Substitutions in a nanobody against a toxin-antitoxin translational repressor

The target is the cytotoxic translational repressor of a toxin-antitoxin stability system, from Methanomicrobiales.

Target sequence: MPYTVIWTEKALKNLKKLPRETAARIVAAVERTRANPLDHLHPLRGSPYFKLRVGNYRVILDLRKKAMIVYVIKVGKRENVYDRI

Starting nanobody, numbered sequentially along the chain: EVQLVESGGGLVEAGGSLRLSCVASGLTISKATMAWFRQVPGQEREFVSHISPVLDSTYYADSVKGRFTISRDNAKNAMYLQMNELKPDDTAVYYCAAARGYPTGNVPESFIDFWGQGTQVTVSS

Folding the sequences together gives this model.
């Protein structure tokens, strides 16, 4: 029933640049979406991706409903996370 | 060529402990999501536990949480499953597995790229 969360290599590299406490909060926030992703995720305009807000950070996600998978594509601060999307 | 080789299975009385080992070649365990699965004949493989490069986090199936501990030794390129307070329901073939991507929760079998041959664990009452 809950979605499987898969982090991409890019998203993992993004996390490694953050303080550990901040990275842990972001991972926990993503894990909380697993049961009902559409209740927590907001679509990005002009994109098949979704976003999740965690303080000053944004998580970019690809929701695959048929497979029950949430891919974590990218993590960054709100002012530059949308670059190259 | 990736190879995963399990060891440490055997016969043990209920309440006992076993430690399973998985030694990898052709793959660096610390850079992959590594998992343990188990299978009773006639049933689907069941997820047991994983250890992930995402924050070096661990995750356990509810049925084993608090009794089993996953760990790794990067110098030996090895992963371990310490199984305490064993119950007859833990009887199964245990498989070492490597997943594609970096899951942080329950890992579907369909995400496993490499499997070991398995090691039998039998828990007698």
């Amino acid at each position: 029933m809950p979605y499987t969360v898969i982090w991409t290599e890019k998203a993992l590299k993004n996390l490694k640049k953050l303080p550990r406490e901040t990275a842990a909060r972001i991972v926990a926030a993503v894990e909380r979406t697993r049961a009902n992703p559409l209740d927590h995720l907001h679509p990005l305009r002009g994109s098949p991706y979704f976003k999740l807000r965690v303080g000053n950070y944004r998580v970019i996600l690809d929701l695959r409903k048929k497979a029950m998978i949430v891919y974590v594509i990218k993590v960054g601060k709100r002012e530059n996370v949308y670059d190259r999307i | 060529e990736v190879q995963l080789v399990e060891s440490g299975g055997g016969l043990v009385e209920a309440g006992g402990s076993l430690r399973l080992s998985c030694v990898a070649s052709g793959l660096t365990i610390s850079k992959a999501t590594m998992a343990w699965f188990r299978q009773v004949p006639g049933q689907e493989r069941e997820f047991v536990s994983h250890i992930s490069p995402v924050l070096d986090s661990t995750y356990y199936a509810d049925s084993v949480k608090g009794r089993f501990t996953i760990s790794r030794d990067n110098a030996k390129n090895a992963m371990y499953l310490q199984m305490n307070e064993l119950k007859p329901d833990d009887t199964a073939v245990y498989y070492c597995a490597a997943a594609r991507g970096y899951p942080t929760g329950n890992v579907p079998e369909s995400f496993i790229d490499f499997w070991g041959q398995g090691t039998q664990v039998t828990v007698s009452s």

Every structure and outcome below is computed, and no experiment has yet tested any of these effects.

Q: In the starting design, the first reference, CDR2 Val54 packs against target Trp7 and Leu12. In CDR3, Tyr102 pairs backbone to backbone with target Trp7 and covers Trp7, Glu9 and Leu12, while Gly101 and Gly105 make only slight contacts. Is it true that valine 54 to arginine, glycine 101 to lysine, tyrosine 102 to asparagine and glycine 105 to asparagine, made together, would leave binding to the target unaffected?

A: No, binding is predicted to drop by a large margin, and the reference stays. The model no longer places the binder reliably, so no new contacts can be read. One plausible factor is the charge that arginine brings to a greasy patch, but four substitutions came at once.

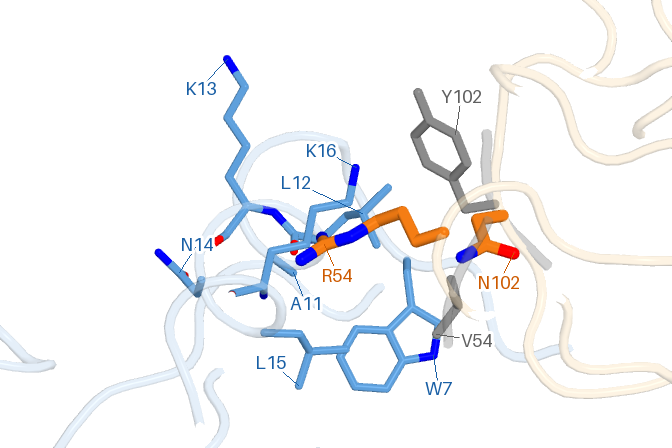
Close-up of tyrosine 102 to asparagine and valine 54 to arginine, laid onto the earlier design's pose, with target Trp7 and Leu12; old side chains are gray, new ones orange and target residues blue. Each close-up shows one of several predicted models, with close polar atoms joined by dashes; the description keeps to bonds found in a majority of the models.

Q: CDR3 Tyr102 has the contacts just described, and its neighbor Pro103 packs on target Ile6. Could tyrosine 102 to histidine with proline 103 to phenylalanine boost the avidity of the binder for the target?

A: Yes, the pair is predicted to boost binding, and both substitutions carry forward. His102 keeps Tyr102's contacts and adds a side-chain hydrogen bond to the backbone of target Trp7. Phe103 reaches Thr4 as well as Ile6, probably because its ring offers more surface than proline. The trial can't divide the credit.

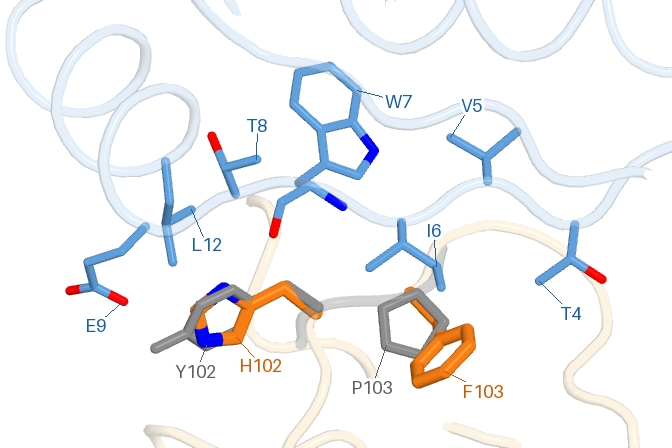
Close-up of tyrosine 102 to histidine and proline 103 to phenylalanine, with target Thr4, Ile6, Trp7, Glu9 and Leu12.

Q: Gly101, in CDR3, has no steady contact with the target. Does glycine 101 to arginine undermine what the reference already does well?

A: No, it is predicted to build on it, and Arg101 joins the reference. Its side chain packs on target Ile6 and hydrogen-bonds to Tyr71. His102 loses its packing and side-chain hydrogen bond at Trp7, and Phe111 lets go of Thr4. As the only substitution here, arginine earns the credit, likely because a long side chain reaches what glycine cannot.

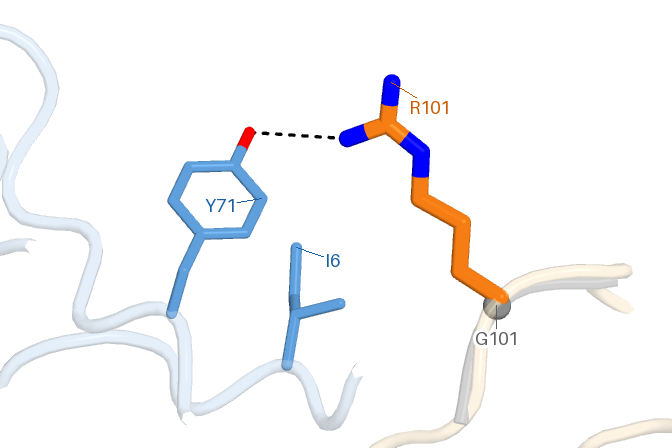
Close-up of glycine 101 to arginine, with target Ile6 and Tyr71.

Q: Tyr59 in CDR2 brushes target Arg34. In CDR3, Phe103 packs on Thr4 and Ile6, Pro108 on Thr4, and Phe111 on Ile6 and Ile69. Do tyrosine 59 to aspartate, phenylalanine 103 to tyrosine, proline 108 to lysine and phenylalanine 111 to leucine make this a weaker binder of the target?

A: Yes, much weaker by prediction, so the reference stands. Tyr103 keeps its contacts and His102 regains packing on Trp7, but Asp59 has no steady contact, Lys108 only grazes Met1 and Leu111 only grazes Thr4. The thinner nonpolar packing may explain the drop, though no single change can be blamed.

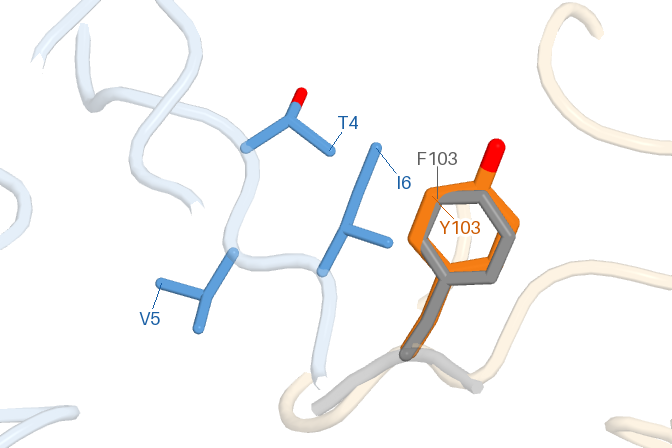
Close-up of phenylalanine 103 to tyrosine, with target Thr4, Val5 and Ile6.

Q: In CDR2, Val54 packs on target Trp7 and Leu12. Leu55 packs on Ala23, Ala24 and Val27, and its backbone hydrogen-bonds to Arg20. Is the variant with valine 54 to lysine and leucine 55 to phenylalanine worth pursuing for binding?

A: No, it is predicted to bind far worse, and the reference is kept. The pose is too uncertain to show what either residue touches. A charged lysine facing a greasy patch, or a bulky ring beside two small alanines, could be at fault.

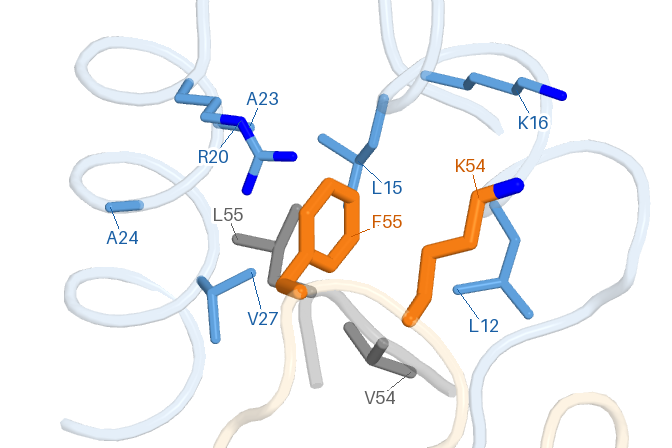
Close-up of leucine 55 to phenylalanine and valine 54 to lysine, with target Leu12, Arg20, Ala23, Ala24 and Val27.

Q: Arg101 packs on target Ile6 and hydrogen-bonds to Tyr71, while Phe103 packs on Thr4 and Ile6. Would arginine 101 to tryptophan with phenylalanine 103 to leucine likely compromise the hold of the binder on the target?

A: Yes, the hold is predicted to weaken greatly, and the reference is unchanged. Trp101 still packs on Ile6 but loses the hydrogen bond to Tyr71, and Leu103 loses Thr4. His102 and Phe111 gain packing on Trp7 and Thr4, evidently without making up for it. Leucine's smaller, ringless side chain may contribute.

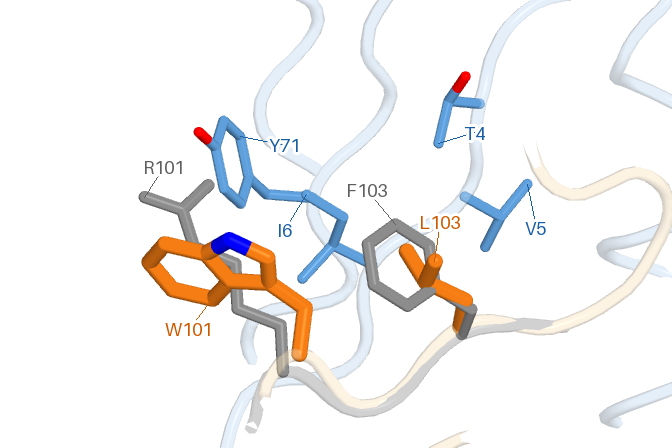
Close-up of phenylalanine 103 to leucine and arginine 101 to tryptophan, with target Thr4, Ile6 and Tyr71.

Q: CDR1 Lys31 has no steady contact. Leu55 sits against target Ala23, Ala24 and Val27, His102 hydrogen-bonds to Glu9 and packs on Glu9 and Leu12, and Phe111 packs on Ile6 and Ile69. Is it true that lysine 31 to arginine, leucine 55 to isoleucine, histidine 102 to tyrosine and phenylalanine 111 to leucine would leave binding unaffected?

A: No, binding is predicted to rise, and all four substitutions enter the reference. Arg31 still has no steady contact, Ile55 keeps every contact of Leu55, and Leu111 merely brushes Thr4 and Ile6. Tyr102 keeps the Glu9 hydrogen bond and packs on Trp7 again, where its larger ring may help. The gain belongs to the set.

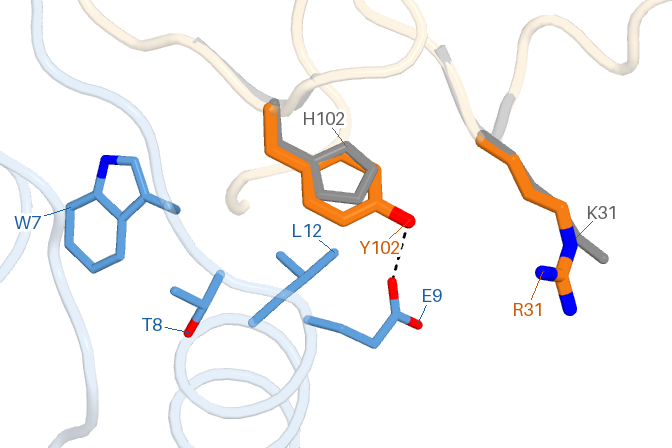
Close-up of histidine 102 to tyrosine and lysine 31 to arginine, with target Trp7, Glu9 and Leu12.

Q: Ile55 packs on target Ala23, Ala24 and Val27 and has a backbone hydrogen bond to Arg20. Gly105, in CDR3, has one to Glu31. Could isoleucine 55 to proline with glycine 105 to valine boost the avidity of the binder for the target?

A: No, the pair is predicted to reduce binding greatly, and the reference holds. Pro55 touches only Ala23, and both backbone hydrogen bonds go, as does Thr104's with Val5. Val105 packs on Glu31, Pro53 on Leu12 and Thr104 on Val27. The lost hydrogen bonds probably outweigh this new packing.

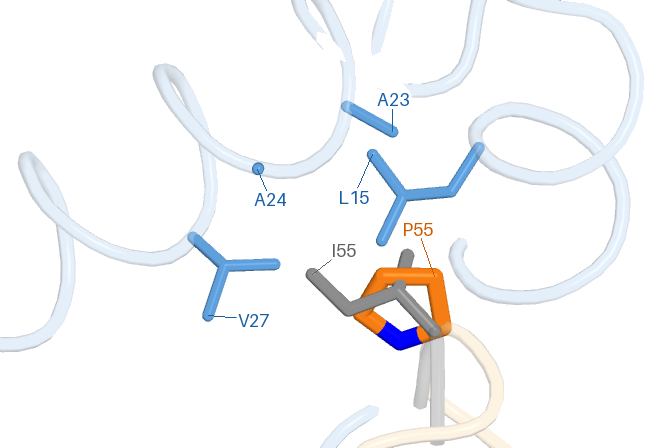
Close-up of isoleucine 55 to proline, with target Ala23, Ala24 and Val27.

Q: Pro108, late in CDR3, packs on target Thr4. Does proline 108 to threonine undermine what the reference already does well?

A: Yes, it is predicted to undermine it, and proline stays. Thr108 only skims Met1, although Leu111 moves onto Thr4. With nothing else changed, the loss traces to this position, perhaps because threonine is more polar than proline.

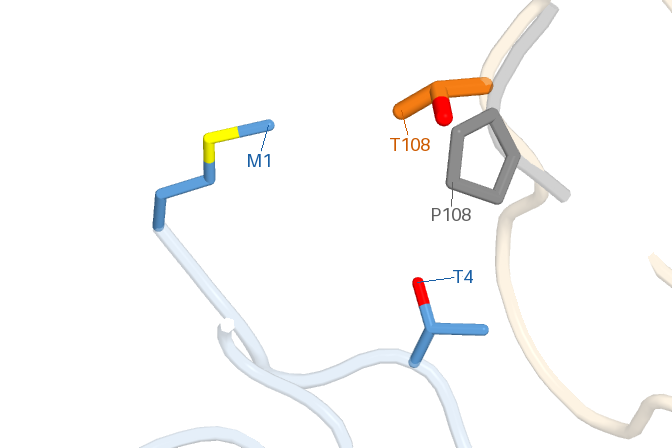
Close-up of proline 108 to threonine, with target Met1 and Thr4.

Q: Pro53 brushes target Leu12 and Arg101 packs on Ile6. Tyr102 covers Trp7, Glu9 and Leu12 and hydrogen-bonds to Glu9, and Gly105's backbone bonds to Glu31. Do proline 53 to alanine, arginine 101 to isoleucine, tyrosine 102 to serine and glycine 105 to asparagine make this a weaker binder of the target?

A: Yes, far weaker by prediction, so nothing is carried forward. Ala53 and Ile101 keep their contacts. Ser102 keeps the backbone pairing but packs only on Leu12, since it is small and has no ring. Asn105 hydrogen-bonds to the backbone of Val5 and packs on Arg34, while Thr104 gains Val27 but loses its backbone pairing with Val5. The separate effects can't be untangled.

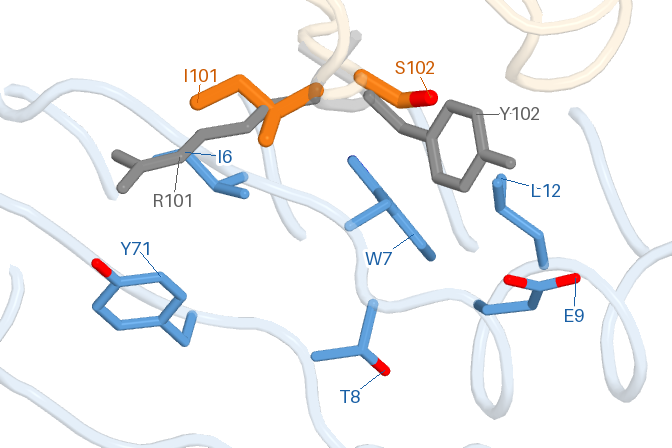
Close-up of tyrosine 102 to serine and arginine 101 to isoleucine, with target Ile6, Trp7, Glu9 and Leu12.

Q: In CDR2, Pro53 brushes target Leu12 and Tyr59 hydrogen-bonds to Arg34. Is the variant with proline 53 to valine and tyrosine 59 to aspartate worth pursuing for binding?

A: No, it is predicted to bind worse, and the reference remains. Neither new residue has a steady contact. Thr104 gains packing on Val27 and a backbone hydrogen bond to Arg34, but Gly105 loses its bond to Glu31. Aspartate's charge is opposite to Arg34's, yet its shorter side chain may not reach.

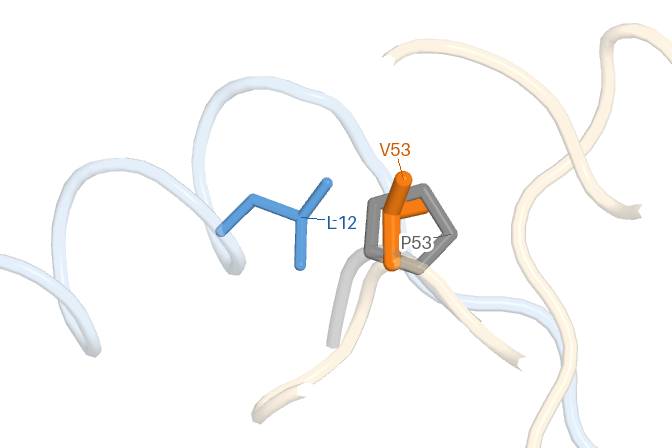
Close-up of proline 53 to valine, with target Leu12.

Q: Tyr102 covers target Trp7, Glu9 and Leu12 and hydrogen-bonds to Glu9, and Phe103 packs on Thr4 and Ile6. Would tyrosine 102 to aspartate with phenylalanine 103 to leucine likely compromise the hold of the binder on the target?

A: Yes, the hold is predicted to suffer a large loss, and the reference stays put. Asp102 keeps its backbone pairing and Leu12 but leaves Trp7 and Glu9, and Leu103 keeps only Ile6. Thr104 and Gly105 also lose contacts with Glu31. Two aromatic rings are gone, which probably matters.

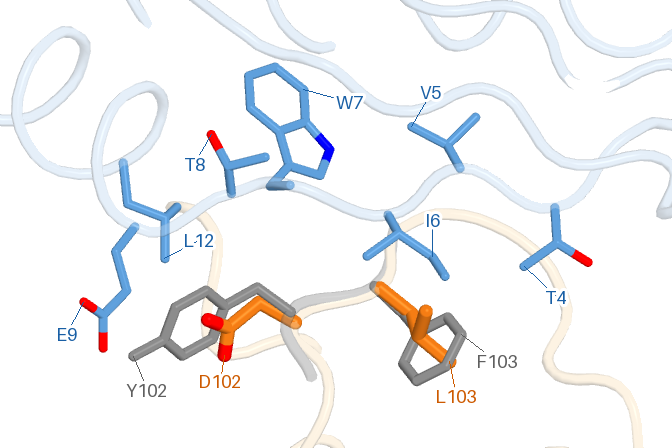
Close-up of tyrosine 102 to aspartate and phenylalanine 103 to leucine, with target Thr4, Ile6, Trp7, Glu9 and Leu12.

Q: Tyr102 has the same contacts as before, and Asn106, also in CDR3, hydrogen-bonds to target Arg34. Is it true that tyrosine 102 to histidine with asparagine 106 to lysine would leave binding unaffected?

A: No, binding is predicted to drop, and neither change is kept. His102 reproduces all of Tyr102's listed contacts. Lys106 only brushes Arg34, plausibly because both are positively charged, and Gly105 loses its hydrogen bond to Glu31. The two changes were not tried separately.

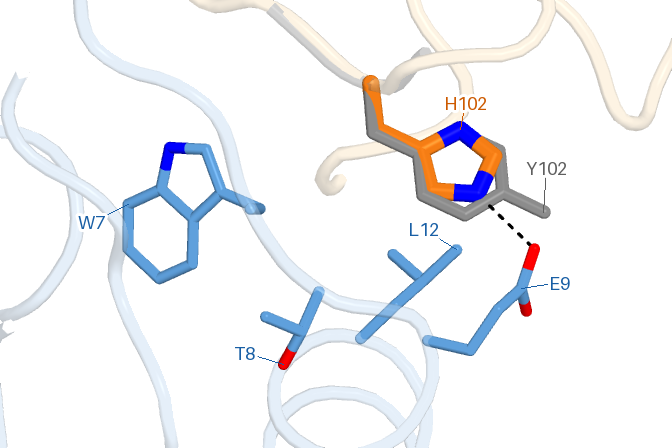
Close-up of tyrosine 102 to histidine, with target Trp7, Glu9 and Leu12.

Q: Phe103 packs on target Thr4 and Ile6. Could phenylalanine 103 to tyrosine, on its own, boost the avidity of the binder for the target?

A: No, it is predicted to reduce binding, and phenylalanine stays in the reference. Tyr103 packs on the same two residues, so the contacts don't explain the loss. The added polar hydroxyl may be unwelcome here.

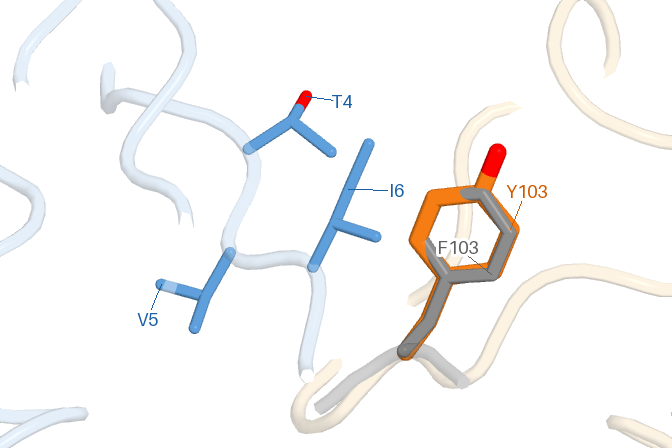
Close-up of phenylalanine 103 to tyrosine in the later reference, with target Thr4, Val5 and Ile6.

Q: Val54 packs on target Trp7 and Leu12, Tyr59 and Asn106 each hydrogen-bond to Arg34, and Tyr102 holds Trp7, Glu9 and Leu12. Do valine 54 to alanine, tyrosine 59 to aspartate, tyrosine 102 to lysine and asparagine 106 to arginine undermine what the reference already does well?

A: Yes, they are predicted to undermine it severely, and the reference survives intact. The binder's placement becomes unreliable, so the new contacts are unknown. Arginine 106 would bring like charge towards Arg34, one possible factor among four.

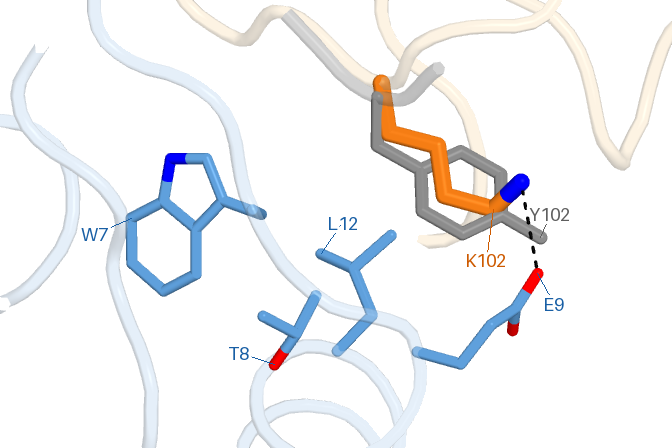
Close-up of tyrosine 102 to lysine, with target Trp7, Glu9 and Leu12.

Q: Ile55 packs on target Ala23, Ala24 and Val27, Tyr102 on Trp7, Glu9 and Leu12, and Phe103 on Thr4 and Ile6, while Asn106 hydrogen-bonds to Arg34. Do isoleucine 55 to leucine, tyrosine 102 to valine, phenylalanine 103 to tyrosine and asparagine 106 to isoleucine make this a weaker binder of the target?

A: Yes, much weaker by prediction, and the reference is retained. Leu55 and Tyr103 keep their contacts. Val102 loses Glu9, and Ile106 only brushes Arg34, as expected of side chains that cannot hydrogen-bond. Gly105 also loses Glu31. New contacts from Val54 to Val27, Thr104 to Arg34 and Leu111 to Thr4 do not rescue the design.

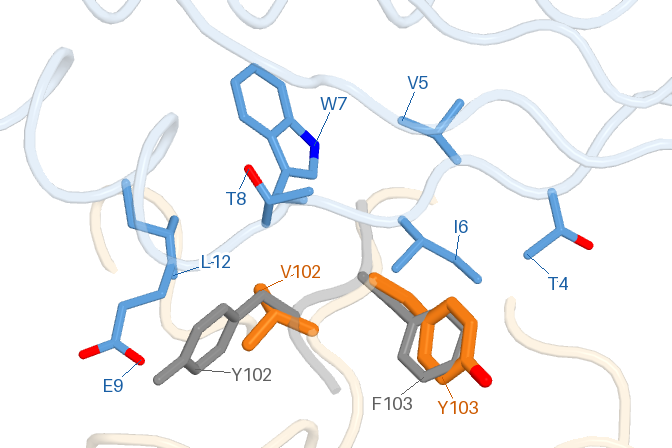
Close-up of tyrosine 102 to valine and phenylalanine 103 to tyrosine, with target Thr4, Ile6, Trp7, Glu9 and Leu12.

Q: Asp56 brushes target Arg20, Tyr59 hydrogen-bonds to Arg34, Arg101 packs on Ile6, and Tyr102 both packs on and hydrogen-bonds to Glu9. Is the variant with aspartate 56 to asparagine, tyrosine 59 to leucine, arginine 101 to tyrosine and tyrosine 102 to methionine worth pursuing for binding?

A: No, it is predicted to bind far worse, and the reference is not replaced. Asn56 and Leu59 have no steady contact, and Tyr101 still packs on Ile6. Met102 packs on Trp7, Thr8, Glu9 and Leu12 but lacks the Glu9 hydrogen bond. Arg31 gains a salt bridge with Glu9 and Thr104 packs on Val27. Lost polar contacts at Arg34 and Glu9 may outweigh these gains.

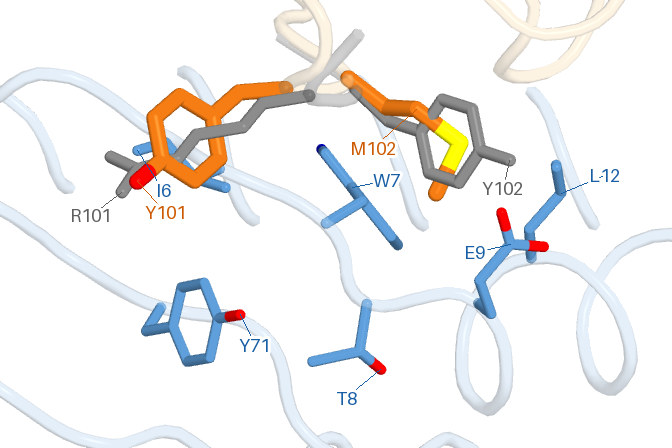
Close-up of tyrosine 102 to methionine and arginine 101 to tyrosine, with target Ile6, Trp7, Glu9 and Leu12.

The best design overall is the last reference, which differs from the start by lysine 31 to arginine, leucine 55 to isoleucine, glycine 101 to arginine, proline 103 to phenylalanine and phenylalanine 111 to leucine, and is predicted to bind far better: EVQLVESGGGLVEAGGSLRLSCVASGLTISRATMAWFRQVPGQEREFVSHISPVIDSTYYADSVKGRFTISRDNAKNAMYLQMNELKPDDTAVYYCAAARRYFTGNVPESLIDFWGQGTQVTVSS

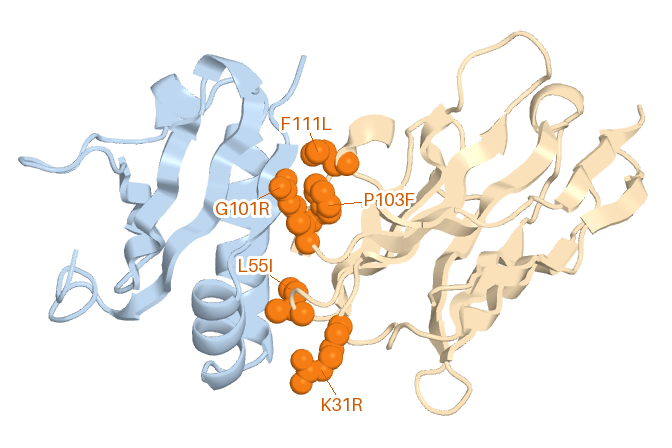
The whole final complex, with the target pale blue, the binder pale orange and the side chains that differ from the start shown as orange spheres.

Q: What does this target want from a binder?

A: The predictions favor a nonpolar CDR2 tip and an aromatic, well-anchored CDR3. At 54, valine suits target Trp7 and Leu12; arginine, lysine and alanine appeared only in combinations that lost a reliable pose. At 55, leucine or isoleucine fits against Ala23, Ala24 and Val27, while phenylalanine and proline came only with large losses.

In CDR3, arginine at 101 has the clearest support, having beaten glycine alone. Phenylalanine at 103 is favored over tyrosine, which did worse alone, and leucine there fared badly in company. Position 102 favors an aromatic residue that covers Trp7 and hydrogen-bonds to Glu9; tyrosine and histidine both appeared in improved designs, and their ranking is unsettled. Proline at 108 is favored over threonine.

Around target Arg34 and Glu31, it seems wise to keep Tyr59, Gly105 and Asn106, though their replacements were always tested in combination. The value of Arg31 and Leu111 is also unresolved. What the predictions advise against is charge at 54, small or acidic residues at 102, and extra positive charge at 106 beside Arg34.